# A nanobody against a RelE/ParE family toxin

Our starting design is a nanobody that, in the model, rests its three CDR loops and part of its framework against a largely loop-built surface. The target is a type II toxin-antitoxin system RelE/ParE family toxin from Methanoregula sp., or possibly one domain of it. Every structure and binding verdict here is computed, with nothing measured.

Target: MDIVGFKTPELQAICESEREANRKLGAPCAKKLRTRLSEIQAAPFATNLPAGNPHELKRERAGEYSLSLVGLVRLTFVPANSPVPTKDGRIDWSKVNKVTIEYIGNYHDY

Starting nanobody: QVQLVESGGGLVQPGRSLRLSCAASGYSVNFNYKAWYRQAPGKQRELVASIFSSGRTSYADSVKGRFTISRDNGKNTVYLQMNSLKPEDTAVYYCNVGAGEYWGQGTQVTVSS

Predicted structure:
Amino acid sequence: MDIVGFKTPELQAICESEREANRKLGAPCAKKLRTRLSEIQAAPFATNLPAGNPHELKRERAGEYSLSLVGLVRLTFVPANSPVPTKDGRIDWSKVNKVTIEYIGNYHDY
Amino acid sequence: QVQLVESGGGLVQPGRSLRLSCAASGYSVNFNYKAWYRQAPGKQRELVASIFSSGRTSYADSVKGRFTISRDNGKNTVYLQMNSLKPEDTAVYYCNVGAGEYWGQGTQVTVSS
Repeated sequence: MDIVGFKTPELQAICESEREANRKLGAPCAKKLRTRLSEIQAAPFATNLPAGNPHELKRERAGEYSLSLVGLVRLTFVPANSPVPTKDGRIDWSKVNKVTIEYIGNYHDY
Repeated sequence: QVQLVESGGGLVQPGRSLRLSCAASGYSVNFNYKAWYRQAPGKQRELVASIFSSGRTSYADSVKGRFTISRDNGKNTVYLQMNSLKPEDTAVYYCNVGAGEYWGQGTQVTVSS
């Protein structure tokens, strides 16, 4: 899939700099982040992601797709296809091949 | 419970404009993903426009450059500005939040000379 953007400049820095990822997340989580970003780039569509318990979020975070990093830390992304692929009034993640990185953190505290 | 109420539909001549509104009530959940769908008689419901809380938008090819989705996160409201309306835009327009979780009852838009 194509990573076409980031929600914030801070997320972009974390995703594009090993030093910044290590500083913000710690080395184990930063290593996992690089693995997840590589898996995202290699997968044809969001539903082809091989690891990290890939799934769509619900409620206030509906429209986000989640991957595990370490512990309770998650990486999420949103569709960047134009238009957003849909089936039966829902996002069709099997046709999402362009993404924006949305969030890194522990959303379970919400 | 979340309740969605669409408004702003009506009968208009081709080339005119309408502005649709969708207000959420019941409780103040601010959804990240909001969308407008439409359904013409005998057709499947189609995505028209979507917006994330970041302000990023997406449009169906048939409406690009004519329609604009916007939102007011403080009021949990989403809008659809529809310019240069065509007879092909005739449909019931639905508000959707929660990526398919909650739907309004719809508002009729009819574009006819």

Numbering is sequential along each chain, without an antibody scheme. In CDR1, V29 and F31 lie against target E60, with F31 also reaching R59. N32 hydrogen bonds to target E60, backbone to backbone, and to E64 and E102, while Y33 rests on I91.

In CDR2, F52 covers target G63, V78 and P79, S54 meets K7, and S58 bonds to the V84 backbone. CDR3 places A99 against target A62. From the framework, L47 touches target V84 and T86, and Y37 and W103 meet G89. This design is our first lead, and mutations always refer to the nanobody.

## N30I and T57A

N30 in CDR1 only grazes target E60, and T57 in CDR2 makes no lasting contact. I'd flag N30I with T57A as probably looser than the current lead, by prediction. Neither new side chain holds the target. Binder Y27 gains a hydrogen bond to the R59 backbone, but V29 loses E60 and F31 loses R59, suggesting that CDR1 sits less snugly.

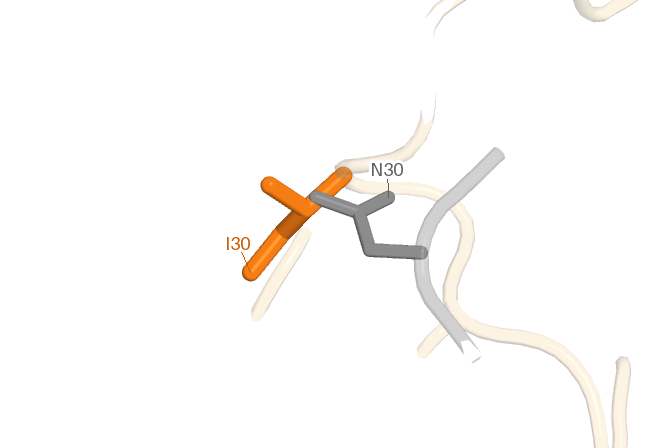
N30I, with no target residue near enough to draw; close-ups show old side chains in gray, new ones in orange and target residues in blue. Each close-up shows one of several predicted models, with close polar atoms joined by dashes; the discussion ignores those that don't recur across predictions.

## N30I and K34M

Now N30I, again at the fringe of target E60, is paired with a mutation of CDR1's K34, which has no stable contact. What happens to predicted binding is that it stays put. I30 still just brushes E60, M34 stays clear, and binder Y27 bonds to R59. Both positions seem tolerant, but we keep the starting design.

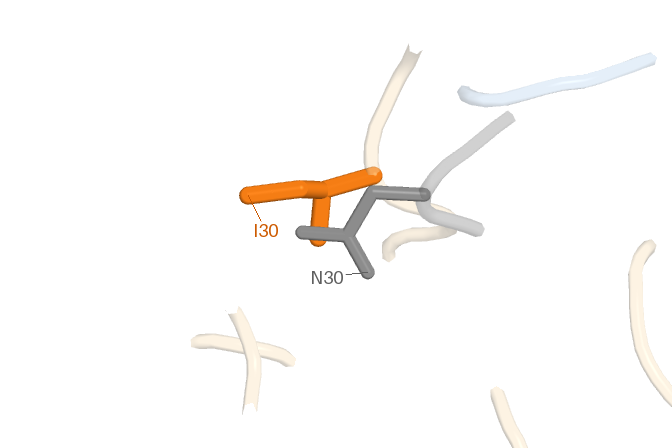
N30I, with no target residue within drawing range.

## S50R and Y59F

Both residues belong to CDR2: S50 skims target V84, and Y59 skims S82 and P83. Honestly, this candidate looks like a big step backward in predicted binding. The model cannot place it reliably. A long, charged arginine may fit badly beside nonpolar V84, though we can't separate that from the loss of the tyrosine hydroxyl.

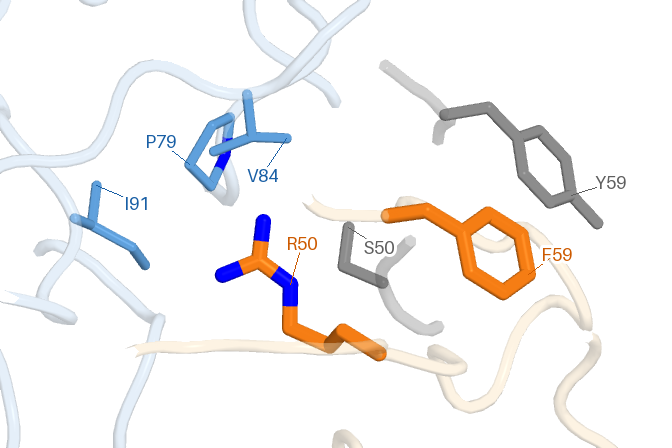
S50R and Y59F, with target P79, V84 and I91.

## V29G and K34M

V29 leans on target E60, while K34 has no regular partner. Flag this pair as probably tighter than the current lead in the prediction. Neither G29 nor M34 engages the target, but binder Y27 now lies against E60 and hydrogen bonds to it. Glycine may let CDR1 bend to deliver the tyrosine, although methionine could contribute. Both mutations go forward.

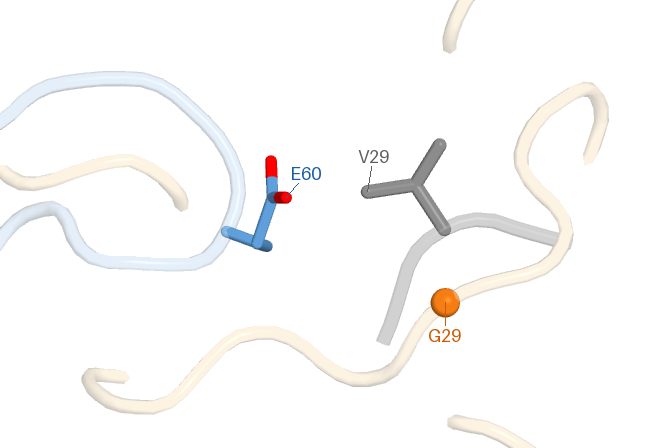
V29G, with target E60.

## G100D

G100 in CDR3 lightly touches target G89 and R90. With G100D, predicted binding goes down sharply, and no dependable pose emerges. You might expect aspartate to pair with that arginine, but the loop may need glycine's small size or backbone freedom more than a charge.

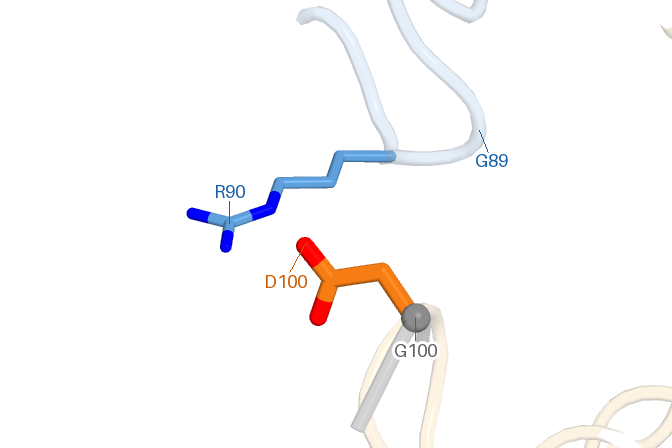
G100D, with target G89 and R90.

## N32Q and S58N

N32 bonds to target E60, E64 and E102. S58 rests on target S82 and bonds to the V84 backbone. Honestly, the computed result looks like a major setback. The nanobody shifts, neither replacement finds a steady partner, and binder Y37, L47 and S54 lose their links to G89, T86 and K7. Hydrogen bonds are sensitive to reach, so lengthening either side chain could be responsible.

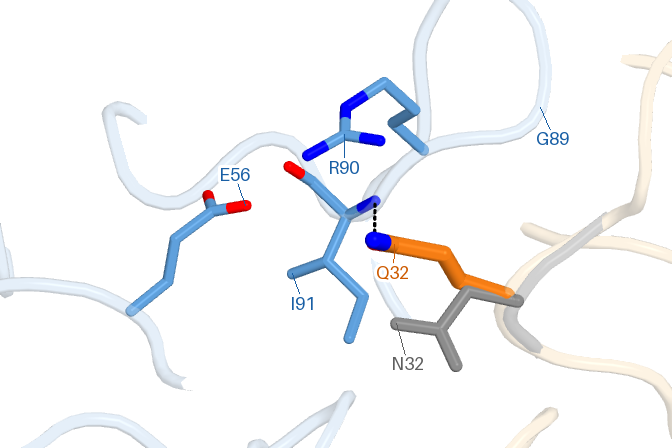
N32Q, with the old binder overlaid on the new pose and target E56, G89, R90 and I91.

## Y33T and E101I

Y33 lies against target I91, and E101 in CDR3 bonds to the backbone of target R59. I'd flag this candidate as probably far looser than the current lead in the model. It has no convincing pose. Threonine gives up a broad aromatic surface and isoleucine cannot make a side-chain hydrogen bond, so either loss might matter.

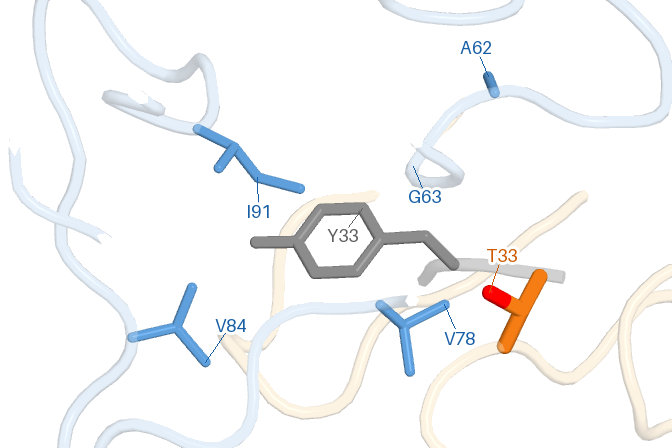
Y33T, with target A62, G63, V78, V84 and I91.

## N32P and M34K

Here proline replaces N32, the partner of target E60, E64 and E102, while noncontacting M34 returns to lysine. What happens to modelled binding is that it falls steeply. P32 nestles against target R61 through E64 without the old hydrogen bonds. Binder Y33 and F52 reach V84 and S53 bonds to E102, but F52 loses G63 and Y37 loses its G89 bond.

Proline lacks both a backbone NH and a polar side chain. That makes it the likelier cause, given that the starting design accommodates K34.

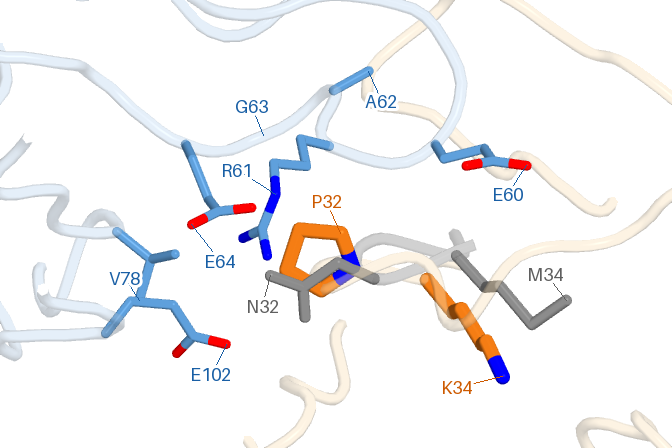
N32P and M34K, with target E60 through E64, V78 and E102.

## F52M

F52 spreads its ring over target G63, V78 and P79. Honestly, the F52M mutant looks like a large step backward in expected binding. The model settles on no trustworthy placement. Methionine is hydrophobic too, so this single mutation suggests that the patch needs the shape of a flat, rigid ring.

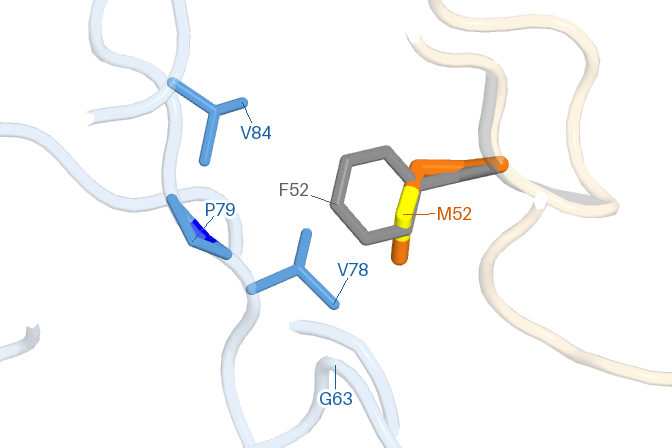
F52M overlaid on the earlier design's pose, with target G63, V78, P79 and V84.

## S28T and T57A

Neither S28 in CDR1 nor T57 in CDR2 keeps hold of the target. Flag these mutations as probably tighter than the current lead, as computed. The replacements make no steady contact either, so the contacts don't explain the gain. T57A also appears in our weaker first candidate, a reason to credit only the pair. Both are carried forward.

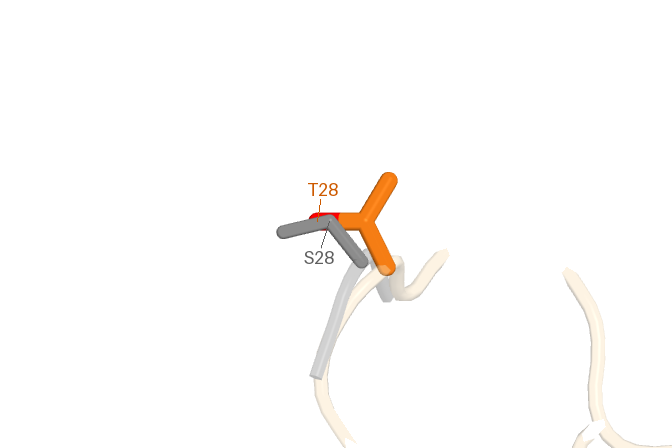
S28T, with no target residue close enough to show.

## Y27H and G100Q

Y27 presses against target E60 and bonds to it, while G100 skirts G89 and R90. With these mutations, predicted binding drops a long way. H27 keeps the E60 contacts and adds a bond to R59, but Q100 finds no partner. Binder S54 loses K7, and E101 loses its R59 bond. Given G100D, I suspect the side chain at position 100, though histidine isn't cleared.

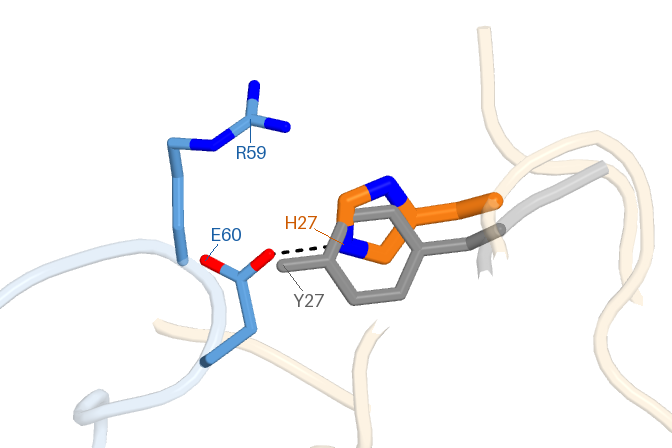
Y27H, with target R59 and E60.

## S50T

We return to S50, at the edge of target V84. Honestly, the S50T mutant looks like an improvement in predicted binding. Threonine now packs against V84, plausibly because its extra methyl fills a small nonpolar gap. The gain comes despite binder Y37 losing its G89 hydrogen bond and L47 losing T86. This becomes the current lead.

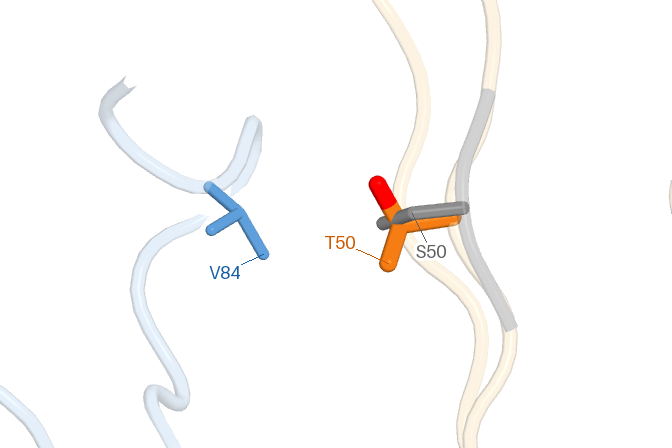
S50T, with target V84.

## F52L and Y59L

Leucine replaces both F52, over target G63, V78 and P79, and Y59, which brushes S82 and P83. I'd flag the predicted binding as probably much looser than the current lead's. No reliable complex forms in the model. That fits a need for the ring at position 52, although Y59L may share the blame.

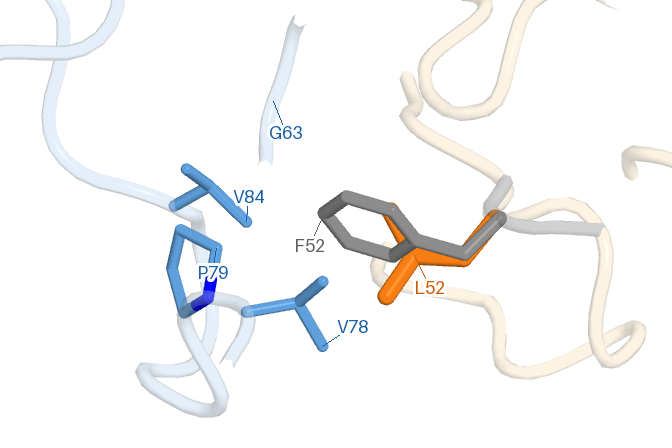
F52L, with target G63, V78, P79 and V84.

## N32Y and G98V

N32 holds its bonds to target E60, E64 and E102, and G98 in CDR3 just reaches R59 and A62. What happens to computed binding is that it plunges, leaving no credible pose. Tyrosine could disrupt the compact polar network, or branched valine could crowd CDR3; this pair can't tell us which.

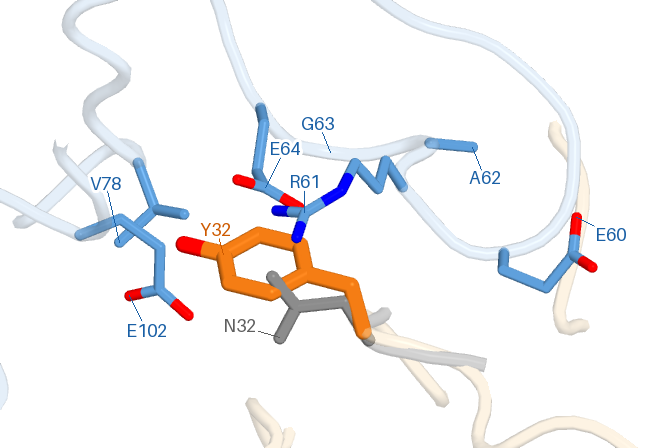
N32Y overlaid on the earlier design's pose, with target E60 through E64, V78 and E102.

## R56Y and G98A

R56 in CDR2 lies on target A80, and G98 sits at the margin of R59 and A62. Honestly, this one looks like a wash in the prediction. Y56 keeps the A80 contact and bonds to its backbone, while A98 settles against R59. Both seem to fit, but added contacts bring no net gain, and neither mutation is kept.

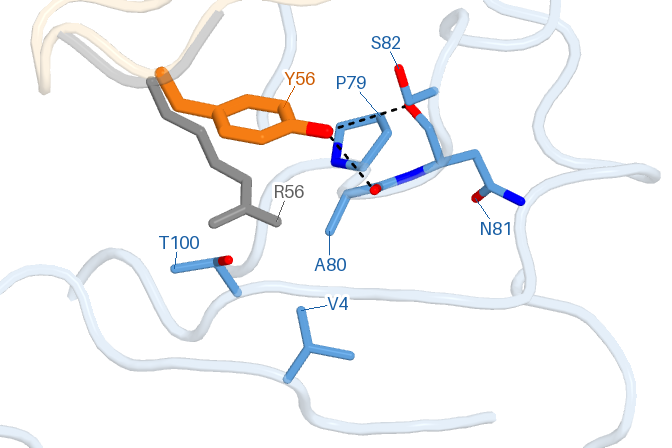
R56Y, with target V4, P79, A80, N81, S82 and T100.

## G98L

This time G98, in glancing contact with target R59 and A62, changes alone. Flag G98L as probably far looser than the current lead, by prediction. The model offers no secure pose. With alanine tolerated and the valine candidate faring badly, the simplest reading is that there is room for about a methyl group.

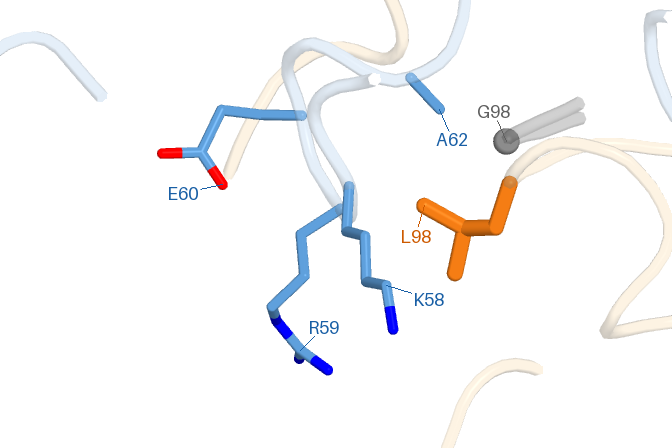
G98L, with target K58, R59, E60 and A62.

## F52M and R56L

F52 covers target G63, V78 and P79, with R56 nearby on A80. Expected binding goes down heavily with this pair, and the placement is again uncertain. F52M does as much alone in an earlier lead, so we learn little about R56L beyond its failure to compensate.

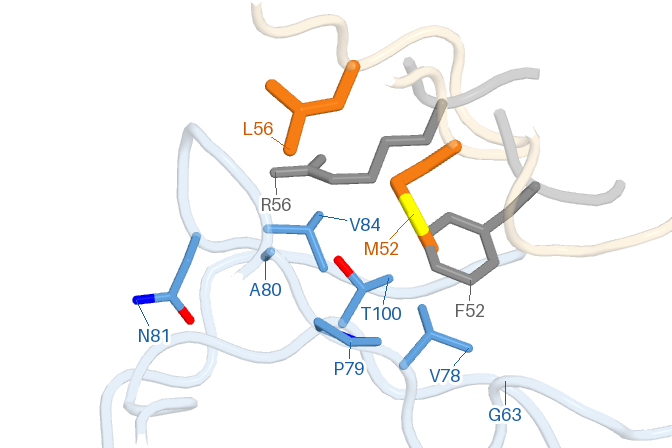
F52M and R56L, with target G63, V78, P79, A80, N81, V84 and T100.

## S54L and Y59F

S54 sits against target K7, and Y59 grazes S82 and P83. Honestly, the modelled binding looks like a long step backward. L54 still meets K7 and F59 still brushes P83, but binder L47 loses V84. Leucine may suit the charged lysine poorly, or the tyrosine hydroxyl may matter; these modest contact changes don't explain so large a drop.

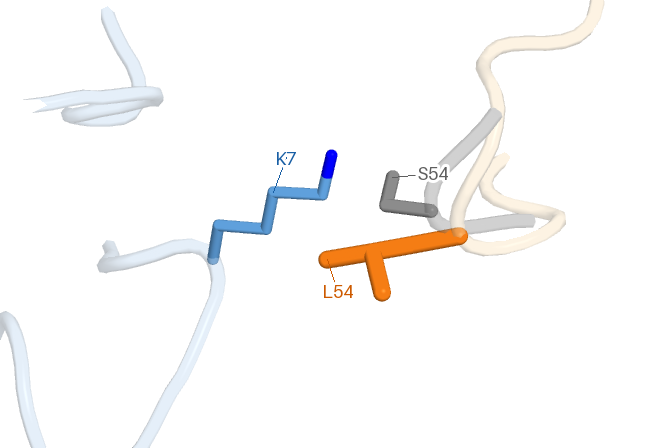
S54L, with target K7.

## The resulting design

The best design overall is the S50T candidate, which also carries S28T, V29G, K34M and T57A. Its predicted binding is far better than the starting design's, with a confidently modelled interface.

Final nanobody: QVQLVESGGGLVQPGRSLRLSCAASGYTGNFNYMAWYRQAPGKQRELVATIFSSGRASYADSVKGRFTISRDNGKNTVYLQMNSLKPEDTAVYYCNVGAGEYWGQGTQVTVSS

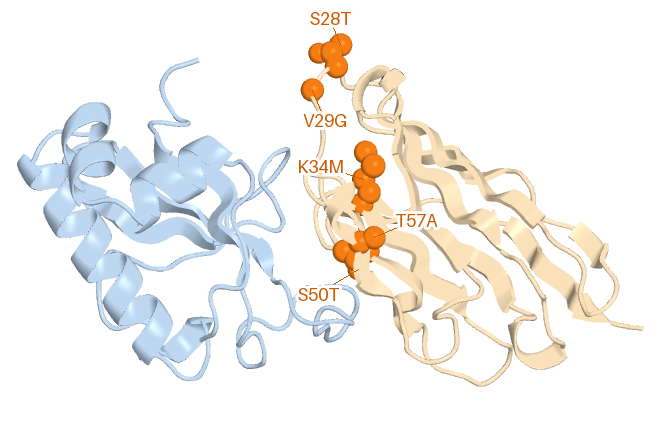
The whole final complex, with the target in pale blue, the binder in pale orange and side chains differing from the start as orange spheres.

## What this target wants

The predictions favor polar partners along the target's R59 to E64 stretch. Binder N32 bonds to E60, E64 and E102, and every candidate replacing it fares much worse, though always alongside another mutation. Y27 engages E60, while F31 and Y102 meet R59.

On the nonpolar surface, they favor an aromatic ring at binder position 52, over target G63, V78 and P79, and a small threonine at 50, against V84. Binder Y33 and A99 cover target I91, and framework Y37, L47 and W103 support the G89 and V84 region. Small polar residues at binder positions 53, 54 and 58 meet target K7 and S82, and either arginine or tyrosine at 56 appears to suit A80.

Finally, the predictions favor keeping CDR3 compact, with glycine at 100 and glycine or alanine at 98. Avoid bulk there and aliphatic substitutes for F52, and be wary of changing N32 or placing arginine at 50.